# Designing a minibinder against MraZ

The site on the transcriptional regulator MraZ posed a problem of mixed chemistry. Small nonpolar residues and exposed loop backbone lay between helices carrying both hydrophobic and charged side chains, many of them acidic. A binder had to cover the nonpolar surface while accommodating those charges. All structures and binding outcomes here were computed, not measured.

Target sequence: MFFFGEFNYKLDEKGRIPVPPRFRIPLKDGFFLTPGPDNCINAYSIREWQTLSEKINSAVSSPSKLRKLKRAVFGQAFPAAIDGQGRVSLPESLRLHAGIAAEAVVVGVSDHLEIWAKETWDIEKADDQEQAWQILEGLENR

Starting binder, 89 residues: SEKIEIEIPDEDLSEKQLIKLAKNKAKLFRKLARRKGKPLKGVLVINIKKRDGKKVKVIFTFTFDEKGKLKSVKLEKNGKERSIKIKLN

A model of the two together, with the target as the first chain:
């Protein structure tokens, strides 16, 4: 199942947000939160987490670079689950990484979700829209 | 100038945690400055909602040159203003 769309939510006093209803079935058995390379939280289903792990473990690179990558991705990851109210708790360290305080945006980006601070997403979205089609054209010319 | 205003609940956020949040938003202002190619003043207003219903305001003011270099950071808290140094990676 591809993850797509954006959904705006307010955090509650316990640092939780709703999981968009369309994503609850793919995530029902648990999922993983990790700091994204951008200023966001990445969320992976168990299936997509395994795919990411296999990709990293099979990557051809120096042992030192691979250890740093594994620490950043897996060492700072949190298991997550949808609670009885359809919400997920966002760990404080990940909220600080993403700069999330009161409002978050959940964005489906095909093979995972991203969770952004609302104000950060509004700026990134405008920047992405300006550049996306140029990037696509570059891929087609290769 | 660009302004970001956020509200957070009454949490035990240390000054170190507030600076981490400020660094996150400063990077966003830096991206805007580089995109526009002009000097930029970024103002981050953090409203902390206390348990008694009162709000405490913490204000960070960042200045960037036209290349996105951070020139100054000012912190205003409890009616007092001071300059601080922040490194952006």
């Amino acid at each position: 199942m591809f993850f797509f769309g954006e959904f705006n939510y307010k955090l509650d006093e316990k640092g939780r947000i709703p999981v968009p209803p369309r994503f609850r079935i793919p995530l029902k058995d648990g999922f993983f939160l990790t700091p994204g390379p951008d200023n966001c939280i990445n969320a992976y289903s168990i299936r997509e987490w395994q795919t990411l792990s296999e990709k990293i473990n099979s990557a051809v690179s120096s042992p030192s670079k691979l250890r740093k990558l594994k620490r950043a991705v897996f060492g700072q990851a949190f298991p997550a689950a949808i609670d009885g109210q359809g919400r997920v708790s966002l760990p404080e360290s990940l909220r600080l990484h993403a700069g999330i305080a009161a409002e978050a945006v959940v964005v489906g980006v095909s093979d995972h979700l991203e969770i952004w601070a609302k104000e950060t997403w509004d700026i990134e979205k405008a920047d992405d829209q300006e550049q996306a089609w140029q990037i696509l054209e570059g891929l087609e010319n290769r | 100038s660009e302004k970001i205003e956020i509200e957070i609940p009454d949490e035990d956020l240390s000054e170190k945690q507030l600076i981490k949040l400020a660094k996150n938003k400063a990077k966003l202002f830096r991206k805007l400055a580089r995109r526009k190619g002009k000097p930029l003043k970024g103002v981050l207003v953090i409203n902390i909602k206390k348990r008694d219903g009162k709000k405490v305001k913490v204000i960070f003011t960042f200045t960037f040159d036209e290349k996105g270099k951070l020139k100054s950071v000012k912190l205003e808290k409890n009616g007092k203003e001071r300059s601080i140094k922040i490194k952006l990676n």

The binder met the site with its first strand and first helix. Each candidate was made from the current lead, initially the starting design, and compared with it. Mutations always refer to the binder.

## 1. Ile8Val

Ile8, on the first strand, grazed target Ala101. Shortening it to valine left predicted binding about the same, and the lead stayed. Valine kept that light contact, suggesting that the lost methyl group had contributed little.

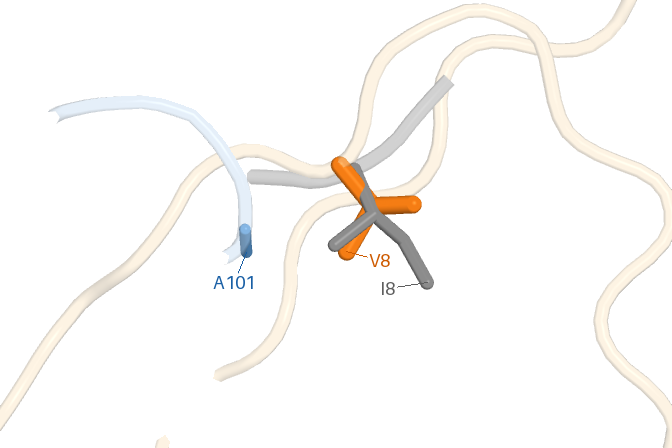
Ile8Val beside target Ala101, with the old side chain gray, the new one orange and target residues blue. Throughout, dashed lines are the polar contacts of just the one model drawn; a bond that most other predictions lack is treated as absent in the text.

## 2. Ile6Ser

Ile6, on the same strand, rested against target Ala101. The serine candidate was predicted to bind more weakly and was dropped. It could not be placed reliably on the target. A small, polar side chain probably gave up useful hydrophobic cover.

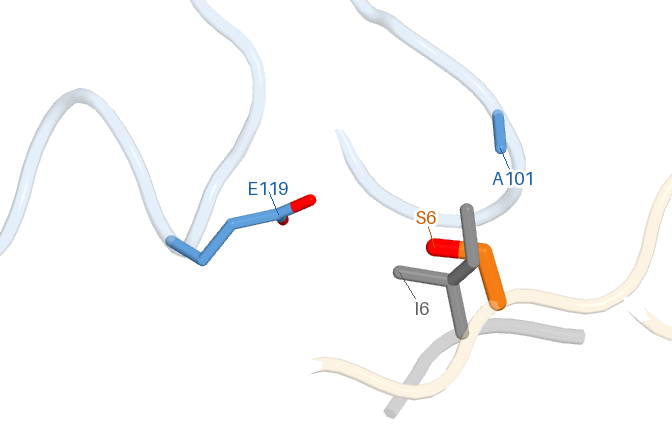
Ile6Ser near target Ala101 and Glu119.

## 3. Ile4Asn/Ile8Leu

In the first strand, Ile4 lay against target Glu119 and Ile8 brushed target Ala101. Predicted binding weakened, so neither mutation was kept. The binding geometry was uncertain. Both replacements favor strands less than isoleucine does, but their effects could not be separated.

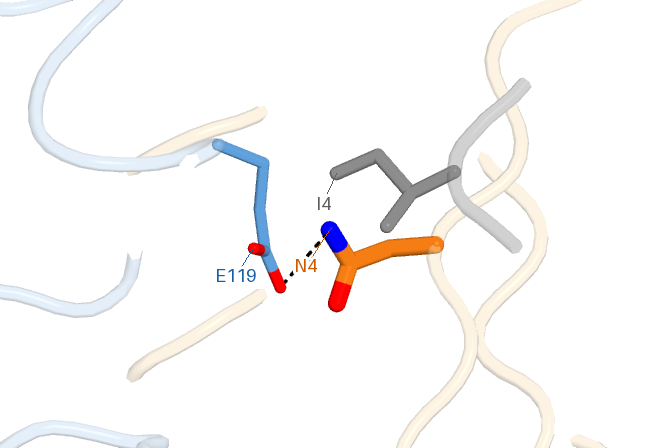
Ile4Asn, from the paired mutations, near target Glu119.

## 4. Glu7Lys

Glu7, also on that strand, made slight contact with target Ala101 and Ala102. Reversing its charge made no appreciable difference to predicted binding, and the lead was unchanged. Lysine skimmed only Ala102. Neither side chain formed a salt bridge with the target, which may explain the tolerance.

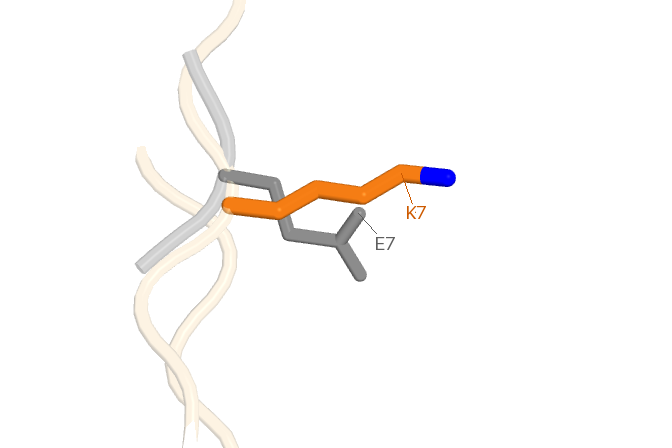
Glu7Lys, with no target residue close enough to be drawn.

## 5. Gln17Lys

Gln17, in the first helix, leaned on target Leu96. The lysine candidate was predicted to bind about as tightly as the lead and was not adopted. Lysine turned to target Glu92 and formed a salt bridge, while binder Glu11 lost its bridge to target Arg95. The gain and loss may have cancelled.

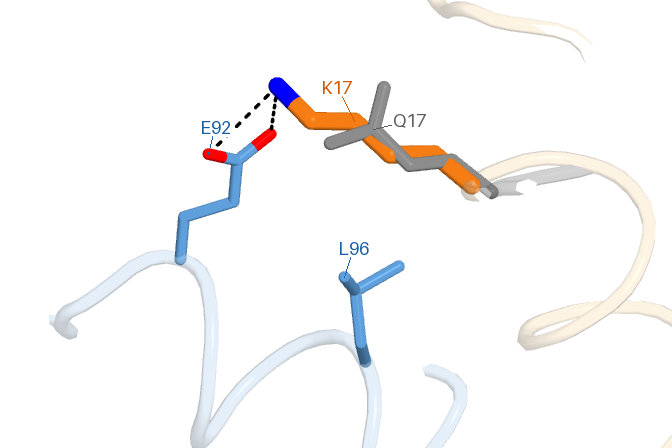
Gln17Lys with target Glu92 and Leu96.

## 6. Glu11Asp/Asn24Asp

Strand residue Glu11 formed a salt bridge with target Arg95. Helix residue Asn24 hydrogen-bonded to the backbone of target His97 and touched target Gly99. Together, the aspartates were predicted to weaken binding and were discarded.

No dependable pose emerged. Asp11 may have fallen short of Arg95, or Asp24 may have put charge against backbone carbonyls; the pair could not distinguish these explanations.

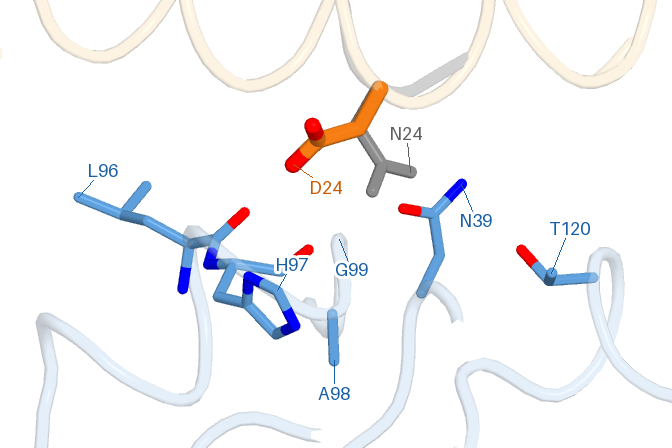
Asn24Asp, overlaid on the earlier design's pose, near target Asn39, His97 and Gly99.

## 7. Asn24Val

This mutation replaced the same asparagine, with its hydrogen bond to target His97 and contact with target Gly99, on its own. The candidate was predicted to bind more tightly and became the current lead.

Valine nestled against target Asn39 and Gly99, and binder Lys31 gained contact with target Ile123. The hydrogen bond was evidently dispensable. A compact nonpolar group may have suited this spot because it costs less to remove from water than an amide.

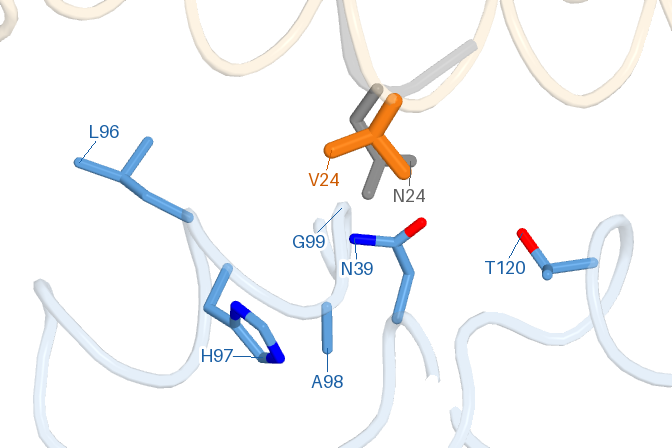
Asn24Val among target Asn39, Leu96, His97, Ala98 and Gly99.

## 8. Asp10Trp/Lys20Gln

Neither Asp10 in the strand nor Lys20 in the helix had a consistent target contact. With both replaced, predicted binding tightened, and the pair was carried forward.

Trp10 lay against target Arg95 and Ala101, while Gln20 grazed target Leu96. Binder Gln17 gained a hydrogen bond to target Glu92, and binder Lys25 made added contact with target Glu119. The broad indole ring plausibly covered more surface, but neither mutation could be credited alone.

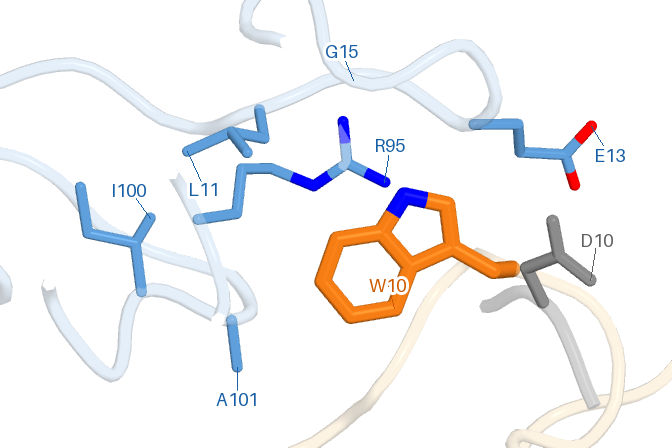
Asp10Trp near target Glu13, Arg95, Ile100 and Ala101.

## 9. Trp10Arg

Arginine replaced the tryptophan lying on target Arg95 and Ala101. Predicted binding was essentially unchanged, and the lead kept Trp10. Arg10 reached instead to target Glu13 and formed a salt bridge, while binder Lys31 gained contact with target Asp127. Position 10 apparently offered large side chains either a nonpolar or an ionic route to the target.

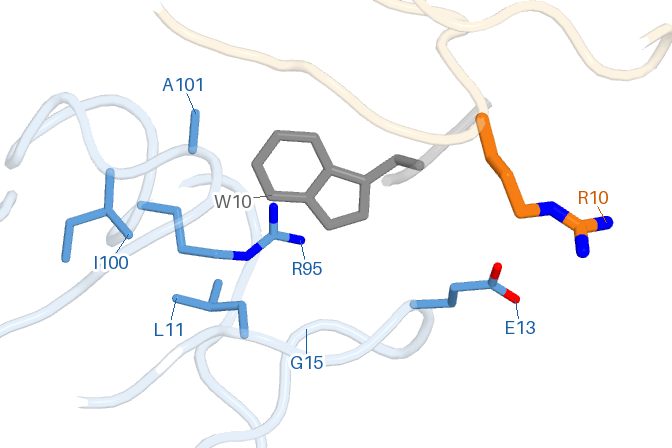
Trp10Arg with target Glu13, Arg95 and Ala101.

## 10. Leu28Ala

Leu28, in the first helix, pressed against target Glu119, Thr120 and Ile123. Trimming it to alanine gave tighter predicted binding and a new lead.

Ala28 only brushed Ile123. Binder Lys31 and Arg35 lost their salt bridges to target Asp127, although Lys31 now rested against that residue. These contacts did not explain the gain. One possibility was that leucine had crowded the two helices and alanine let them settle.

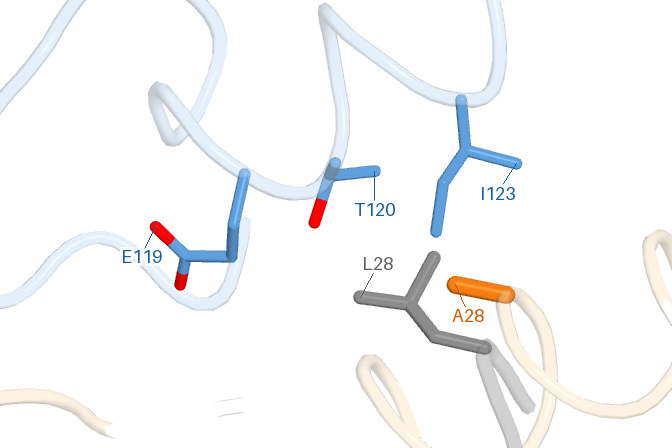
Leu28Ala facing target Glu119, Thr120 and Ile123.

## 11. Leu32Arg

One helical turn along, Leu32 sat against target Ile123. The arginine candidate was predicted to bind far more weakly and was set aside. Arg32 made only a glancing contact with Ile123. Binder Lys25 lost its packing against target Gly99, while binder Leu21 gained contact with target Leu96. A long, charged side chain probably suited the hydrophobic Ile123 poorly and shifted the helix.

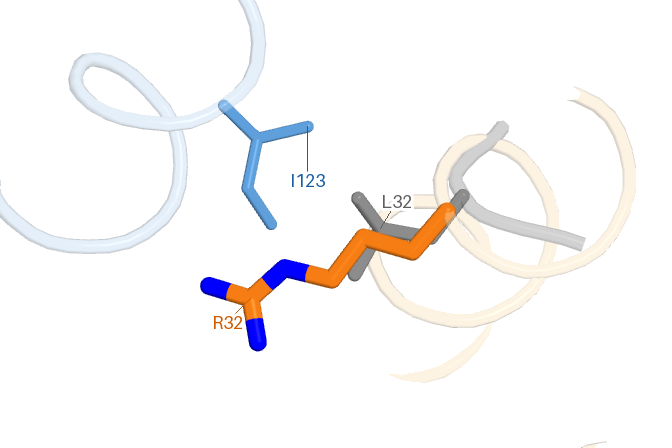
Leu32Arg beside target Ile123.

## 12. Glu7Asn

Glu7 still skimmed target Ala101 and Ala102. Asparagine here weakened predicted binding, so glutamate stayed. The same faint contacts remained and offered no explanation. Since lysine had been tolerated earlier, asparagine's poorer fit to a strand seemed a likelier cause than the loss of negative charge.

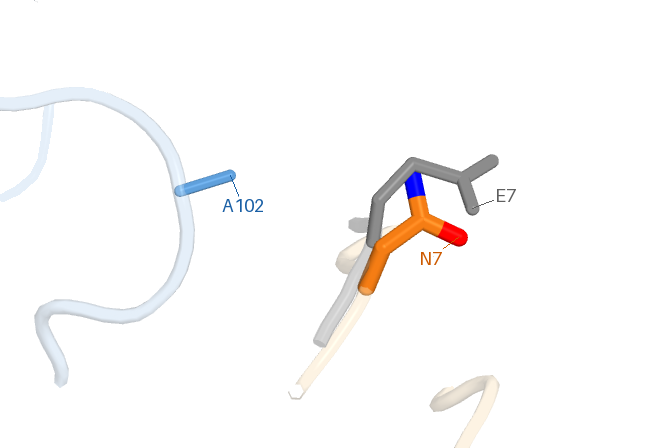
Glu7Asn near target Ala102.

## 13. Ser83Asp

Ser83, on the fifth strand, had no persistent contact with the target. Predicted binding held level with aspartate, and the lead stood. Asp83 also stayed clear of the target, as expected for a position outside the interface.

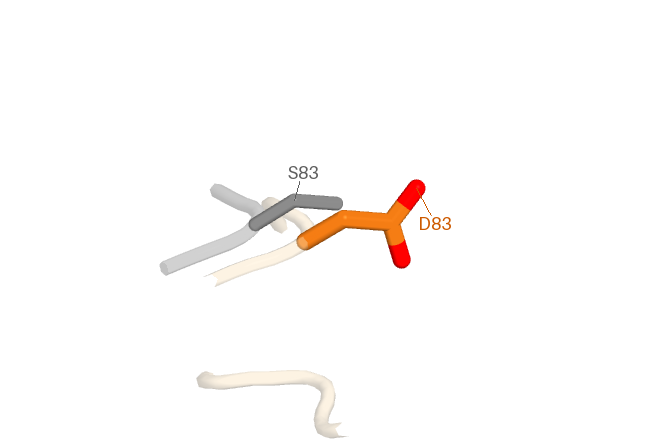
Ser83Asp, with no target residue within drawing range.

## 14. Ala28Lys

Ala28 lightly touched target Ile123. With lysine in its place, binding was predicted to be far weaker, and alanine was retained. The candidate had no well-defined placement. Despite the target's nearby glutamates, alanine had now outperformed both leucine and lysine, which suggested limited room between the helices.

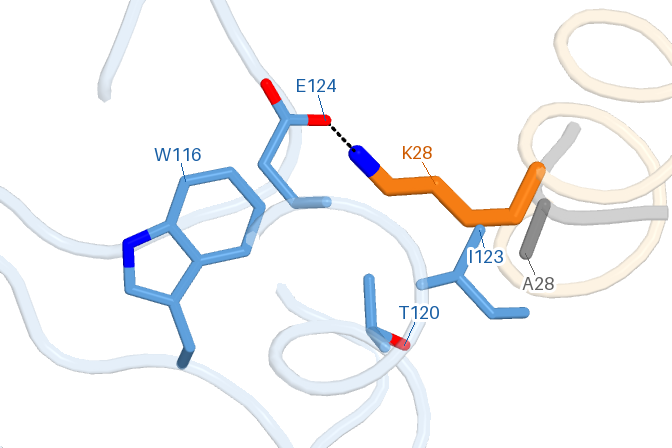
Ala28Lys near target Trp116, Thr120, Ile123 and Glu124.

## 15. Ile6Phe

In the current lead, Ile6 lay against target Glu119. The phenylalanine candidate was predicted to bind more weakly and was not kept. Phe6 contacted target Ala101 instead, as did binder Ile8. With serine also disfavored, the position seemed to prefer a medium-sized, branched hydrophobic residue.

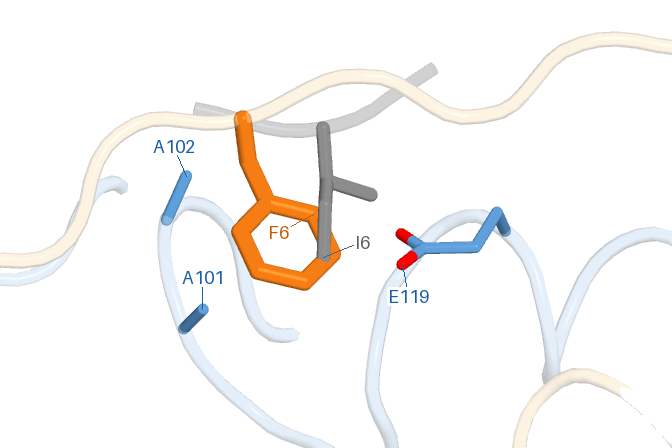
Ile6Phe with target Ala101, Ala102 and Glu119.

## 16. Arg35Met

Arg35, further along the first helix, rested on target Glu130. Methionine left predicted binding much as it was and did not displace it. Met35 lay against target Ala126 and Asp127, and binder Lys31 regained its salt bridge to Asp127. A long side chain apparently served here with or without a charge.

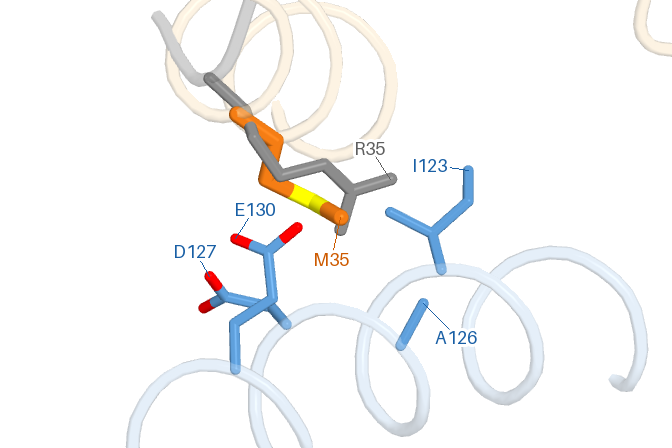
Arg35Met near target Ile123, Ala126, Asp127 and Glu130.

## 17. Pro9Glu

Pro9, in the first strand, just reached target Ala101. Tighter binding was predicted with glutamate, and this candidate became the current lead.

Glu9 also merely grazed Ala101, but other contacts shifted. Binder Trp10 gained target Gly99, binder Ile4 left target Glu119, and binder Val24 lost target Ala98 and Gly99. The benefit was probably indirect, perhaps because removing proline's constraint let the strand reposition Trp10.

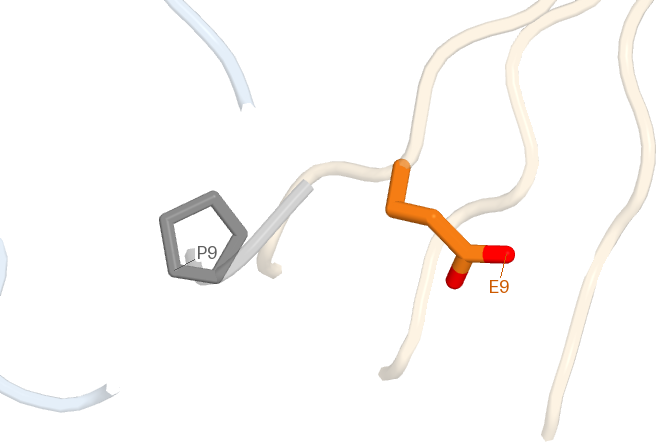
Pro9Glu, with the previous binder overlaid on the candidate's pose and no target residue close enough to be drawn.

## 18. Glu9Lys

Lysine replaced the glutamate that brushed target Ala101. This candidate was predicted to bind more weakly, so Glu9 remained.

Lys9 had no stable target contact. Binder Trp10 exchanged target Leu96 and Gly99 for target Glu13, and binder Ile4 replaced Ile6 against target Glu119. Binder Gln17 gained a hydrogen bond to target Glu92. Removing proline was therefore unlikely to be the whole story. Charge at position 9 may have influenced how the strand lay, though no salt bridge to the target accounted for it.

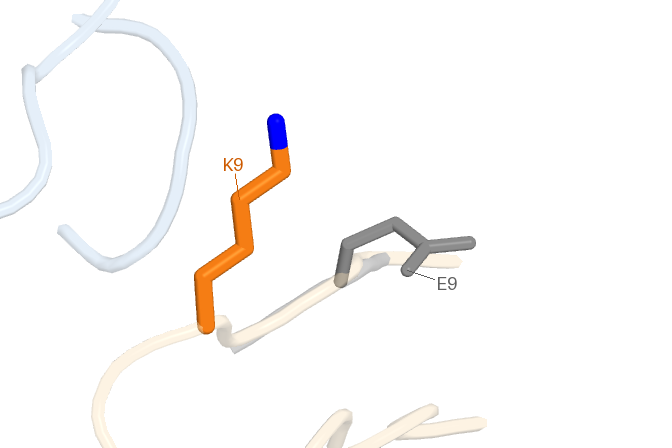
Glu9Lys, with the previous binder overlaid on the candidate's pose and no target residue within drawing range.

## 19. Leu21Thr/Lys25Asn

Helix residues Leu21 and Lys25 both lay against target Gly99. Lys25 also hydrogen-bonded to its backbone and formed a salt bridge with target Glu119. Predicted binding became far weaker, and the pair was rejected.

The candidate could not be positioned with confidence. Shorter, polar side chains probably sacrificed both cover over Gly99 and the ion pair, although each mutation's share was unknown.

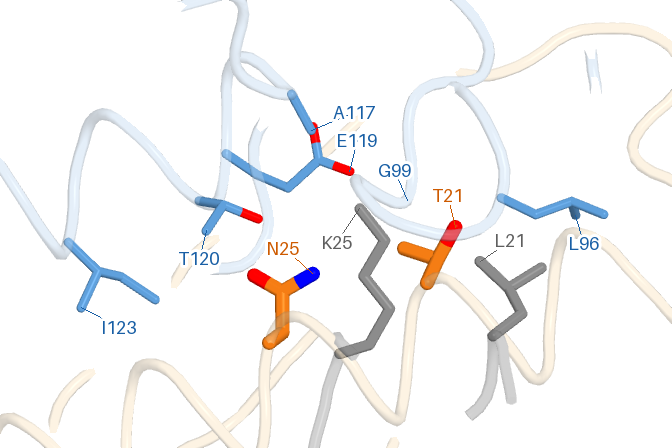
Leu21Thr/Lys25Asn near target Leu96, Gly99 and Glu119.

## The overall best design

Candidate 17, carrying Pro9Glu/Asp10Trp/Lys20Gln/Asn24Val/Leu28Ala, was predicted to bind far more tightly than the starting design, with a confidently modelled interface.

Final sequence: SEKIEIEIEWEDLSEKQLIQLAKVKAKAFRKLARRKGKPLKGVLVINIKKRDGKKVKVIFTFTFDEKGKLKSVKLEKNGKERSIKIKLN

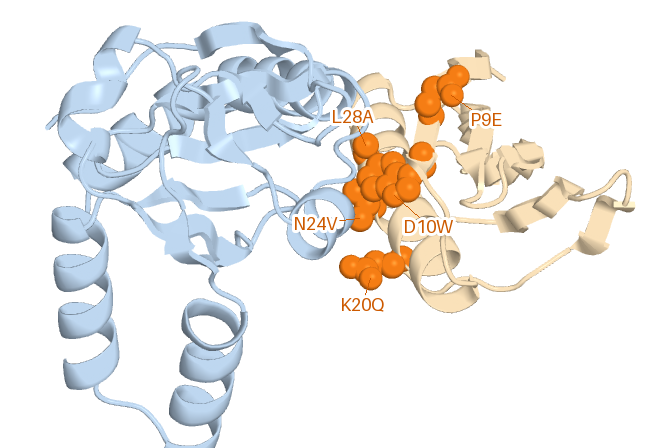
The final complex, with the target pale blue, the binder pale orange and side chains that differ from the start shown as orange spheres.

## What the predictions favored

The modelled interface centered on the target's stretch from Arg95 to Ala101. Binder Trp10 spread across it, Ile8 met target Ala101, and Gln17 and Gln20 covered target Leu96. Leu21 and Lys25 lay over target Gly99 and were best preserved together. Salt bridges joined binder Glu11 to target Arg95, Lys25 to target Glu119, and Lys31 to target Glu124.

The predictions favored isoleucine at binder position 6, glutamate at 9, a large side chain such as tryptophan or arginine at 10, and compact nonpolar residues at 24 and 28. Leucine was preferred at 32, although it was not a steady contact in the final model. Positions 8, 17, 35 and 83 tolerated the single mutations tried.

The changes most strongly disfavored were lysine at 28, arginine at 32, and shortening 21 and 25 together. Serine or phenylalanine at 6, asparagine at 7 and lysine at 9 also weakened predicted binding. Despite the site's many acidic residues, no mutation to lysine or arginine tightened predicted binding; close fit appeared to matter more than added positive charge.